# Mutating a minibinder against a thioredoxin-like protein

The surface covered by this binder is mostly loop. Exposed phenylalanines, isoleucines and prolines form a hydrophobic patch, with backbone groups among them available for hydrogen bonding and a short helix to one side. It belongs to a predicted thiol-disulfide isomerase/thioredoxin from Pseudomonadota, possibly one domain of it. All structures and binding effects here were computed, not measured, and may be mistaken.

Target sequence: MKKLIILVAMLNVSSINISAEEELLFNLKNNKILPANEAFKLETSLMQDTLKIKWIIEDEYYLYLNSIKVMANKEPIKHKILDSKVLDHEDIFFGKTKILKDKLVISIKNSPFKSLEVSYQGCSEQGFCYPIQKVTII

Starting binder, 88 residues: SAISALIAYLKKGLSNEYLYQNMKEELKSQGGESPEEKVRFIINFVKNLEEGKEVDKKEVEKFLKILKELEFFKQNPKVYEKIKKKLQ

Backbone model:
Amino acid sequence: MKKLIILVAMLNVSSINISAEEELLFNLKNNKILPANEAFKLETSLMQDTLKIKWIIEDEYYLYLNSIKVMANKEPIKHKILDSKVLDHEDIFFGKTKILKDKLVISIKNSPFKSLEVSYQGCSEQGFCYPIQKVTII
Amino acid sequence: SAISALIAYLKKGLSNEYLYQNMKEELKSQGGESPEEKVRFIINFVKNLEEGKEVDKKEVEKFLKILKELEFFKQNPKVYEKIKKKLQ
Repeated sequence: MKKLIILVAMLNVSSINISAEEELLFNLKNNKILPANEAFKLETSLMQDTLKIKWIIEDEYYLYLNSIKVMANKEPIKHKILDSKVLDHEDIFFGKTKILKDKLVISIKNSPFKSLEVSYQGCSEQGFCYPIQKVTII
Repeated sequence: SAISALIAYLKKGLSNEYLYQNMKEELKSQGGESPEEKVRFIINFVKNLEEGKEVDKKEVEKFLKILKELEFFKQNPKVYEKIKKKLQ
């Protein structure tokens, strides 16, 4: 009995005539780098007299540890790190530094803030670094 | 190298719809060229760097002026100066 092996060639029809310049711009839609607010998701919770702020850091993304700042009533305040995954890192732009992978949980003393803002800066491992992100919590 | 990191940054930023729109917002300035014209200049400049072509002094000066409009480089002047030194 002869086994007939049918090779099914999948036709990938992706025919676009583009110059090198158009190819660079056209790849905008094929790049999978997330918006900053999707790469670094914030969650807040009140726990007794403590406000907790959690970053959920997507795989293949990281934050610079020294970029984490909390502004209450437009003034810097101290925070405590409750949970983190810290790694040593070196990059061309900033040299030797420490980065956060996967998660960061901080706490601040809860009080009646008129305003509360966090600042952070991170990158995709694909080679794109975001400007400093500033997010209003209150 | 700093130049290779710069090229990767610009290619990634310009090849993603959300990042590209953010960079265009950052390139809005008083008078002069549109953000789209500045992006086209960046693309051609990067192409010339990758191909090893000589880039004249006026083109370097224009590129650095545009680069300084981007938030990442405004916020990181040491990075900007490192790139400027490498291109001059």

Binder helix 1 and the start of helix 2 lay across target N31, I33 and F128, while helices 5 and 6 covered target F93, F94 and P131. Each step mutated the current lead, initially this design, and was compared with it. All mutations are in the binder.

## Step 1: L6M+K12R+L14I+K47R

In helix 1, K12 packed against target I33, Q126 and F128 and hydrogen-bonded through its backbone to N31. L6 and L14 grazed target F93 and L25, respectively, and K47 in helix 3 had no stable contact.

Computed binding went down, and the starting design stayed. R12 added a hydrogen bond to the target Q126 backbone and I14 reached target F26, but binder I43 lost target E21. No single mutation could be blamed.

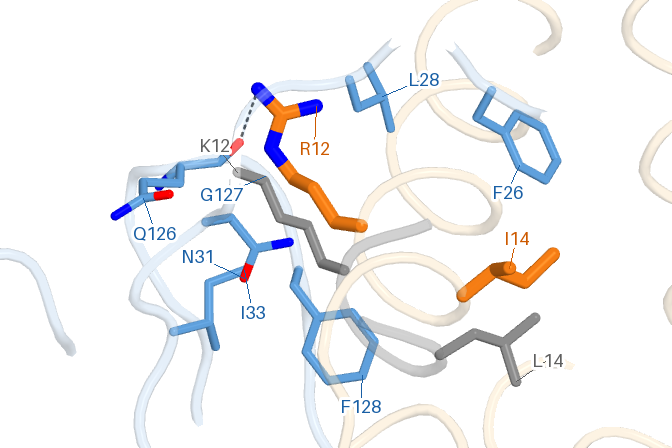
K12R and L14I near target F26, N31, I33 and Q126, with old side chains gray, new ones orange and target residues blue. Here and below, any dashes link polar atoms that lie close in one sampled model; the text goes by what most predictions agree on, which may be fewer bonds.

## Step 2: Y20I+F72Y+Q75E+V79I

F72 in helix 5 and V79 in helix 6 shared target F93 and F94, with F72 also reaching C129. Q75 lay against target P131 and I132 and bonded to the latter's backbone. Y20 in helix 2 had no lasting partner.

Predicted affinity was far lower, with no reliable pose, and the set was dropped. A hydroxyl at 72 or a charge at 75 may have suited this hydrophobic patch poorly, though neither was tested alone.

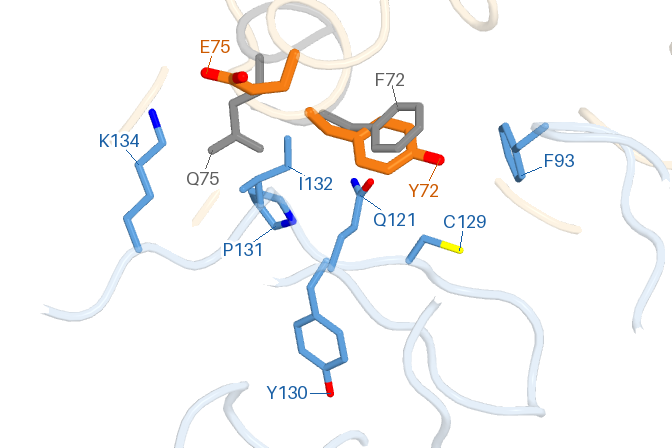
F72Y and Q75E beside target F93, C129, P131 and I132.

## Step 3: L19I

L19, in helix 2, rested on target I33 and F128. With isoleucine, predicted binding was essentially unchanged, so leucine stayed. I19 kept both partners, while target F128 traded contact with binder K12 for M23. Moving the branch point of a hydrophobic side chain apparently mattered little here.

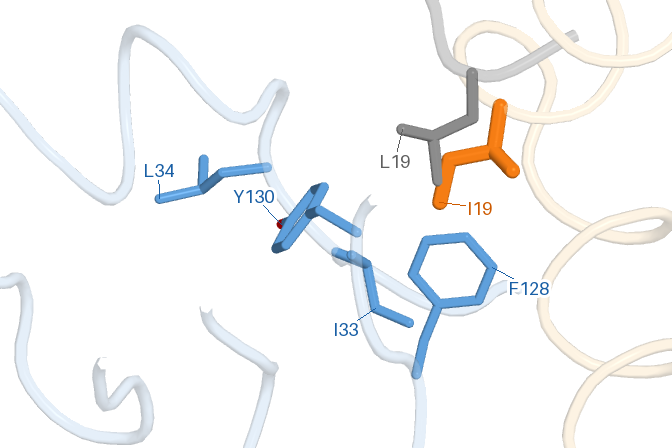
L19I with target I33, L34, F128 and Y130.

## Step 4: Y9H

Y9, in helix 1, leaned on target F128. Computed binding went up sharply, and the mutant became the current lead.

H9 retained F128, packed against target C129 and hydrogen-bonded to its backbone. A backbone-to-backbone bond with target G127 also appeared, although binder I43 lost target L25. The smaller ring probably let the helix sit closer and put a nitrogen within reach of the loop's main chain.

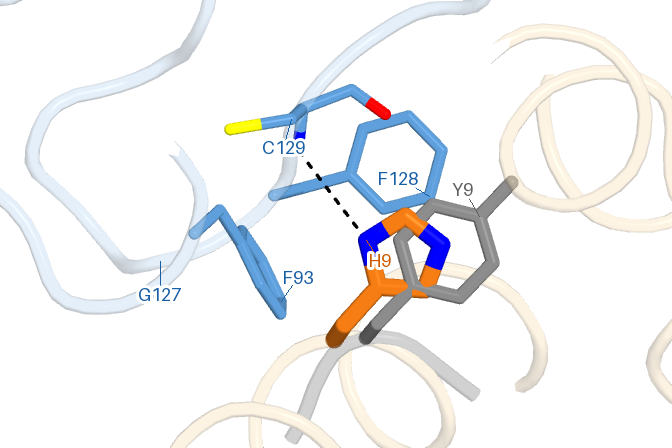
Y9H alongside target F93, G127, F128 and C129.

## Step 5: K47Q

K47, in helix 3, now just brushed target L25. Predicted affinity hardly moved, and the mutation was not kept. Q47 made no persistent contact, suggesting that the lysine had contributed little.

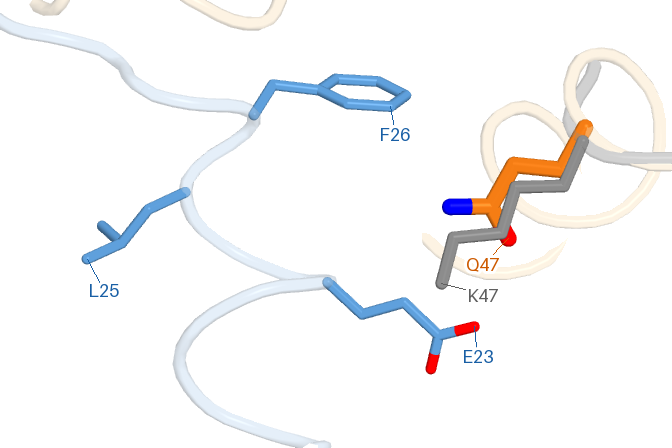
K47Q near target E23, L25 and F26.

## Step 6: S1G+A2S+R40L+E71Q

S1 and A2, at the N-terminus, skimmed target I92. R40 in helix 3 lay against target E22, and E71 in helix 5 against P131.

The variant was inferior by the score and was discarded. Q71 kept P131, L40 met target A9 instead of E22, and binder S15 lost target N27. Removing a positive charge beside a glutamate may have contributed.

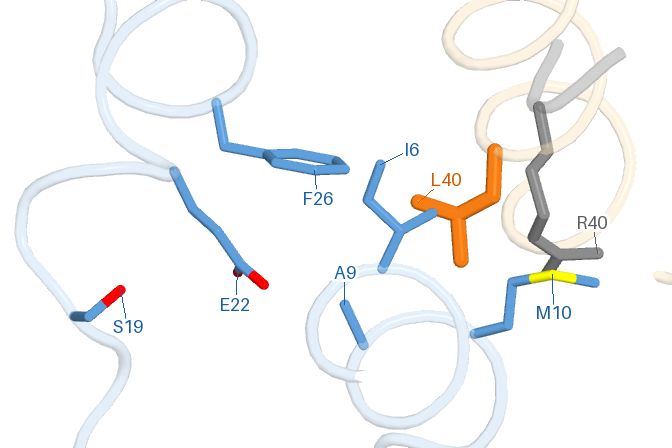
R40L among target A9, M10, E22 and F26.

## Step 7: L19H

L19 still sat on target I33 and F128. Predicted binding was improved, and H19 joined H9 in the current lead.

Histidine preserved both contacts, added target Y130 and hydrogen-bonded to the backbone of target I33 and L34. Binder K12 lost F128, and S15 lost N27. Since isoleucine had made no difference, the gain likely came from a ring that could both pack and satisfy backbone groups.

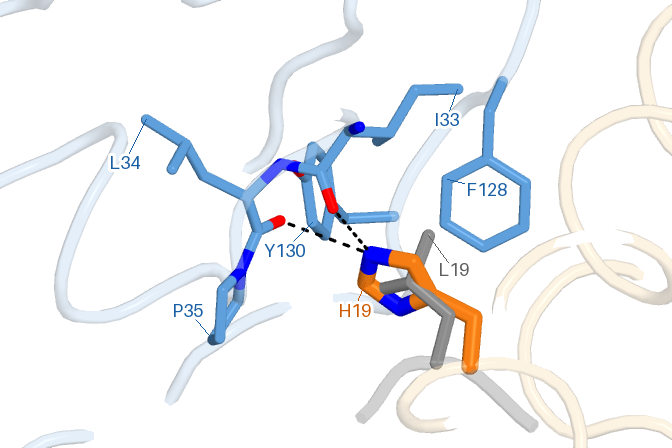
L19H with target I33, L34, F128 and Y130.

## Step 8: K12R

K12 touched target I33 and Q126, with its backbone bonded to N31. Arginine left computed binding about level and was not adopted. R12 kept N31 and I33 but exchanged packing on Q126 for a hydrogen bond to its backbone, apparently an even trade.

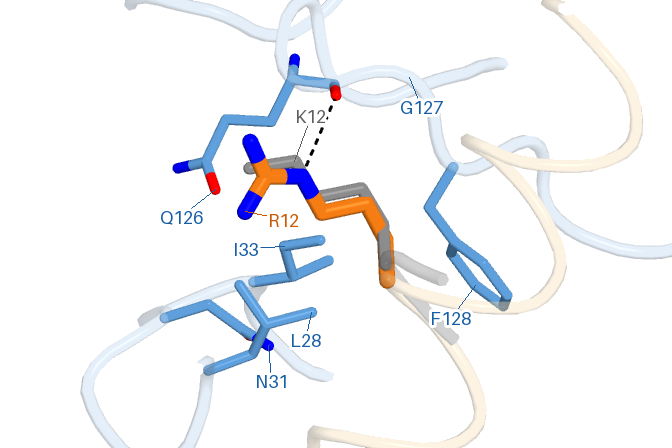
K12R near target N31, I33 and Q126.

## Step 9: H9M+Y20M+E71W+F72W

H9 contacted target F93, F128 and C129, including the C129 backbone bond. F72 was nestled among target F93, F94, C129 and P131. E71 also touched P131, and Y20 grazed target E22.

Predicted affinity was much lower, no dependable pose emerged, and the current lead stood. Methionine cannot reproduce histidine's hydrogen bonding, and adjacent tryptophans may have crowded the patch. Either could explain the loss.

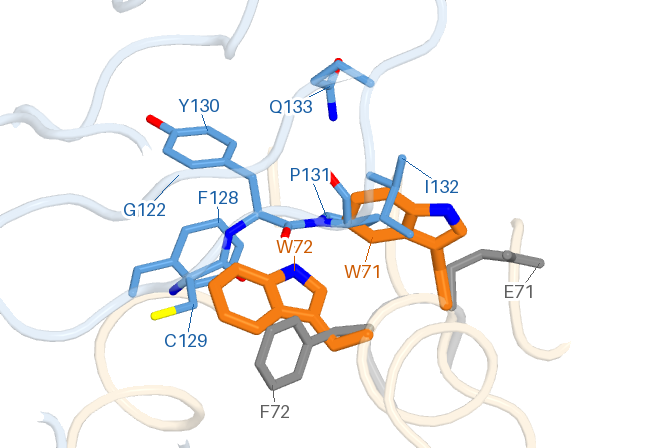
F72W and E71W, overlaid on the earlier design's pose, by target C129, Y130 and P131.

## Step 10: L6Y+L14R+M23I+Q75G

L6 and M23 made glancing contact with target F93 and F128, respectively, and L14 had no regular partner. Q75 still held target P131 and the I132 backbone.

Computed binding fell steeply, leaving the pose uncertain, and nothing was retained. Glycine removes the side chain at 75 and tends to destabilize helices, but the other mutations may have shared the cost.

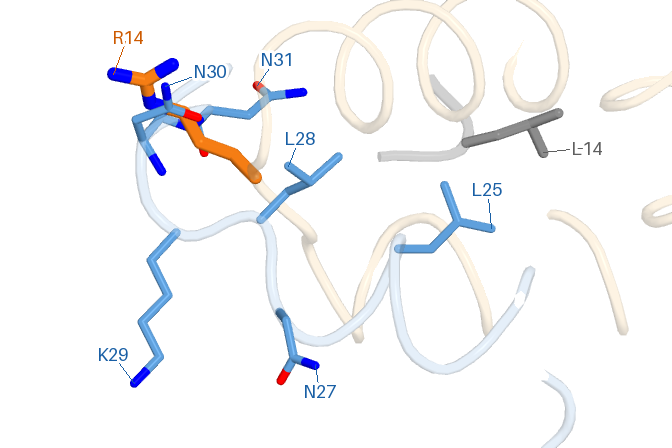
L14R, overlaid on the earlier design's pose, near target L25, N27 and L28.

## Step 11: K12H

K12 lay along target I33 and Q126, its backbone bonded to N31. Predicted binding was reduced, so lysine remained. H12 kept the packing but lost the N31 bond. Lysine and arginine had both preserved it, so the rigid ring may have nudged the backbone out of position.

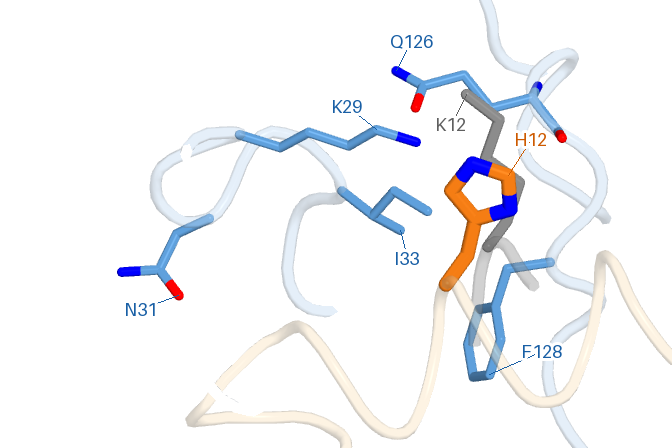
K12H beside target N31, I33 and Q126.

## Step 12: K78Q

K78, in helix 6, had no consistent contact with the target. The mutant was about equal by the score and was set aside. Q78 only skimmed target F94, as might be expected at the rim of an interface.

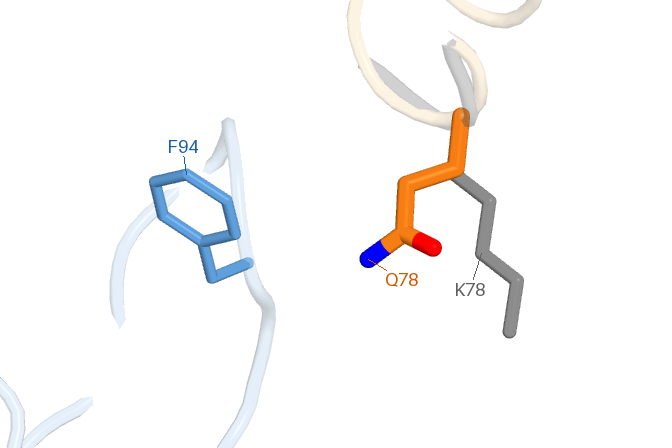
K78Q next to target F94.

## Step 13: K12L+E17Q+Q21I+K47F

Of these residues, only K12 engaged the target, at N31, I33 and Q126. E17 and Q21 in helix 2 and K47 in helix 3 had no steady partners.

Predicted binding was effectively unchanged, and the current lead stayed. L12 kept the N31 bond and extended its packing to target N31, G127 and F128, while the other three remained disengaged. The added packing was either worth little or offset elsewhere.

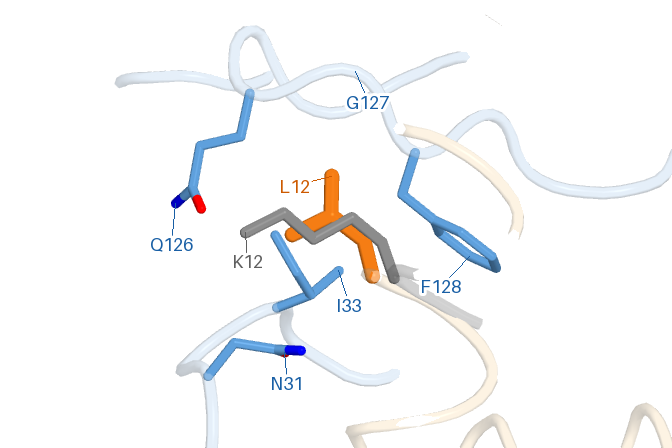
K12L among target N31, I33, Q126, G127 and F128.

## Step 14: S1G+Y18K+N76S+K82R

Y18 in helix 2 rested on target P35, and loop residue N76 on F94. K82 in helix 6 bonded to the backbone of target I92 and F93, and S1 brushed I92.

Computed binding went down markedly, and the variant was dropped. K18 and S76 kept their partners, while R82 bonded only to I92. Losing the F93 bond and an aromatic ring against proline may have hurt, but these modest contact changes did not clearly account for so large a fall.

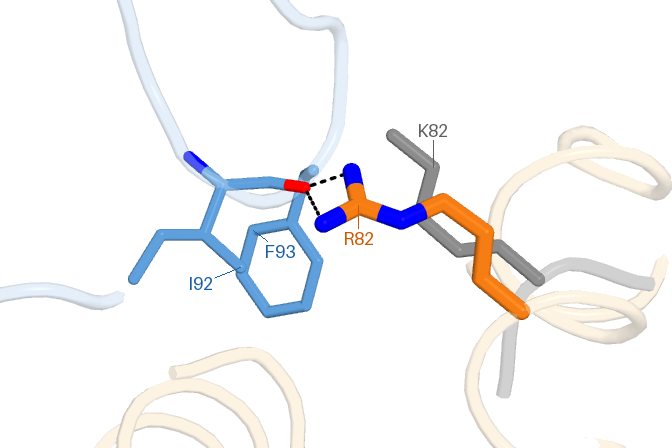
K82R with target I92 and F93.

## Step 15: A2I+K12L+M23Y+I43A

A2 lightly touched target I92 and F93, as M23 did F128. K12 had its usual contacts with target N31, I33 and Q126, and I43 in helix 3 was again against L25.

Predicted affinity was higher, and all four mutations entered the current lead. I2 packed on I92 and F93, and L12 spread as in step 13. Y23 remained marginal, A43 kept L25, and binder K82 lost its I92 bond. Fuller hydrophobic coverage by helix 1 was a plausible cause, though K12L had brought no net gain in different company and none of the four was isolated.

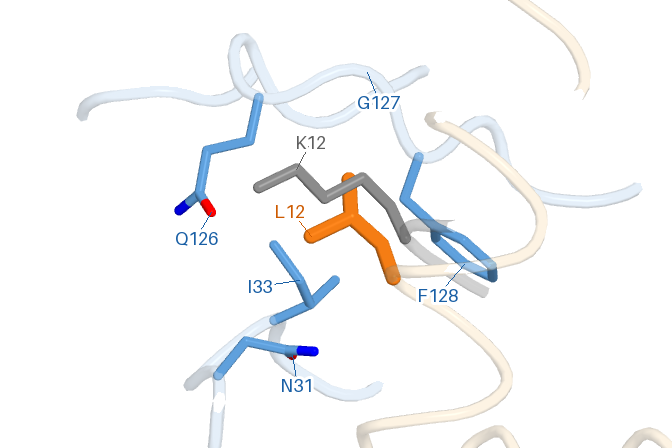
K12L against target N31, I33, Q126, G127 and F128.

## Step 16: L14R+A43I+K47E+F72Y

A43 packed against target L25, which L14 grazed, and K47 had no stable contact. F72 occupied its site among target F93, F94, C129 and P131.

Far inferior by the score and lacking a trustworthy pose, this variant was discarded. L14R and F72Y had each appeared in an earlier collapse, making both suspects without separating their effects.

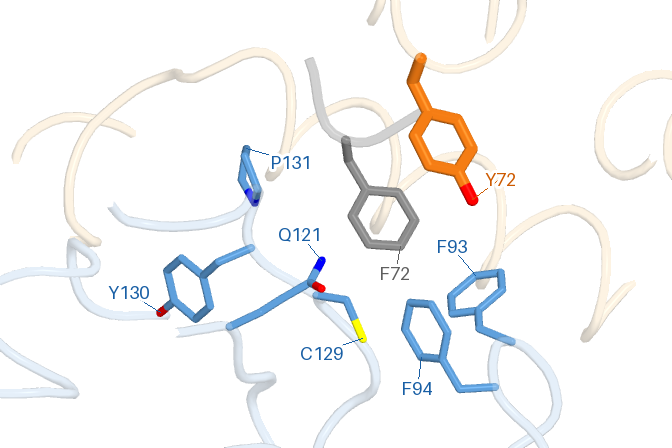
F72Y, overlaid on the earlier design's pose, amid target F93, F94, C129 and P131.

## Step 17: G13F

G13, in helix 1, made only faint contact with target F128. Predicted binding was greatly reduced, so glycine stayed. F13 did pack against F128, but binder N16 lost a hydrogen bond to target N31. The bulky ring probably disturbed the close fit of the neighboring residues.

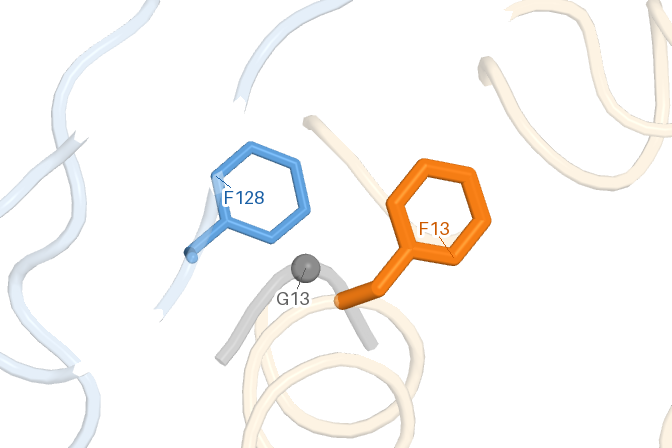
G13F beside target F128.

## Step 18: L14H+Y18W+Y20D+Y23N

Y18 lay on target P35, L14 and Y23 brushed target L25 and F128, respectively, and Y20 had no lasting contact.

Computed binding dropped heavily, no pose could be assigned with confidence, and the current lead was retained. Three substitutions in helix 2 may have disrupted its packing, particularly as aspartate and asparagine are poor helix formers, but the cause remained unresolved.

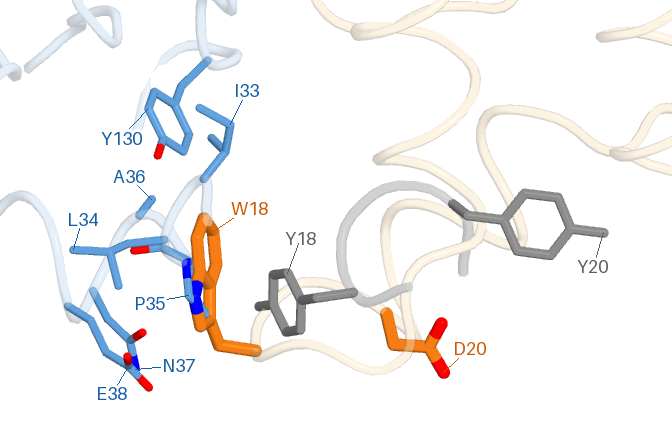
Y18W and Y20D, overlaid on the earlier design's pose, near target L34, P35 and Y130.

## The resulting design

The best design came from step 15 and carried A2I+Y9H+K12L+L19H+M23Y+I43A. Its predicted affinity was far higher than the starting design's, and its interface was modelled with confidence.

Final binder: SIISALIAHLKLGLSNEYHYQNYKEELKSQGGESPEEKVRFIANFVKNLEEGKEVDKKEVEKFLKILKELEFFKQNPKVYEKIKKKLQ

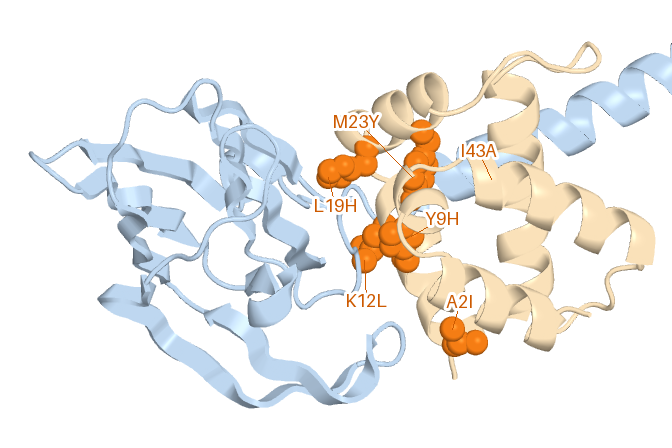
The whole final complex, with the target pale blue, the binder pale orange and side chains that differ from the start as orange spheres.

## What this target wants

The predictions favored side chains that packed on the hydrophobic loops while also hydrogen-bonding to their backbone. The clearest evidence was histidine at binder positions 9 and 19, bonding to target C129 and to I33 and L34, respectively. Hydrophobic I2 and A5 covered target I92 and F93. Position 12 accepted lysine, arginine or leucine, all of which preserved the bond to target N31, a residue also held by polar S15 and N16.

The models also favored keeping binder F72 and V79 against target F93 and F94, Q75 at the I132 backbone, and Y18 on P35. Every variant altering these fared far worse, though always with other mutations present. Binder positions 47 and 78 offered little when changed to glutamine. The best-supported things to avoid were histidine at 12 and a bulky ring in place of G13, each of which cost a hydrogen bond to target N31 and lowered predicted binding.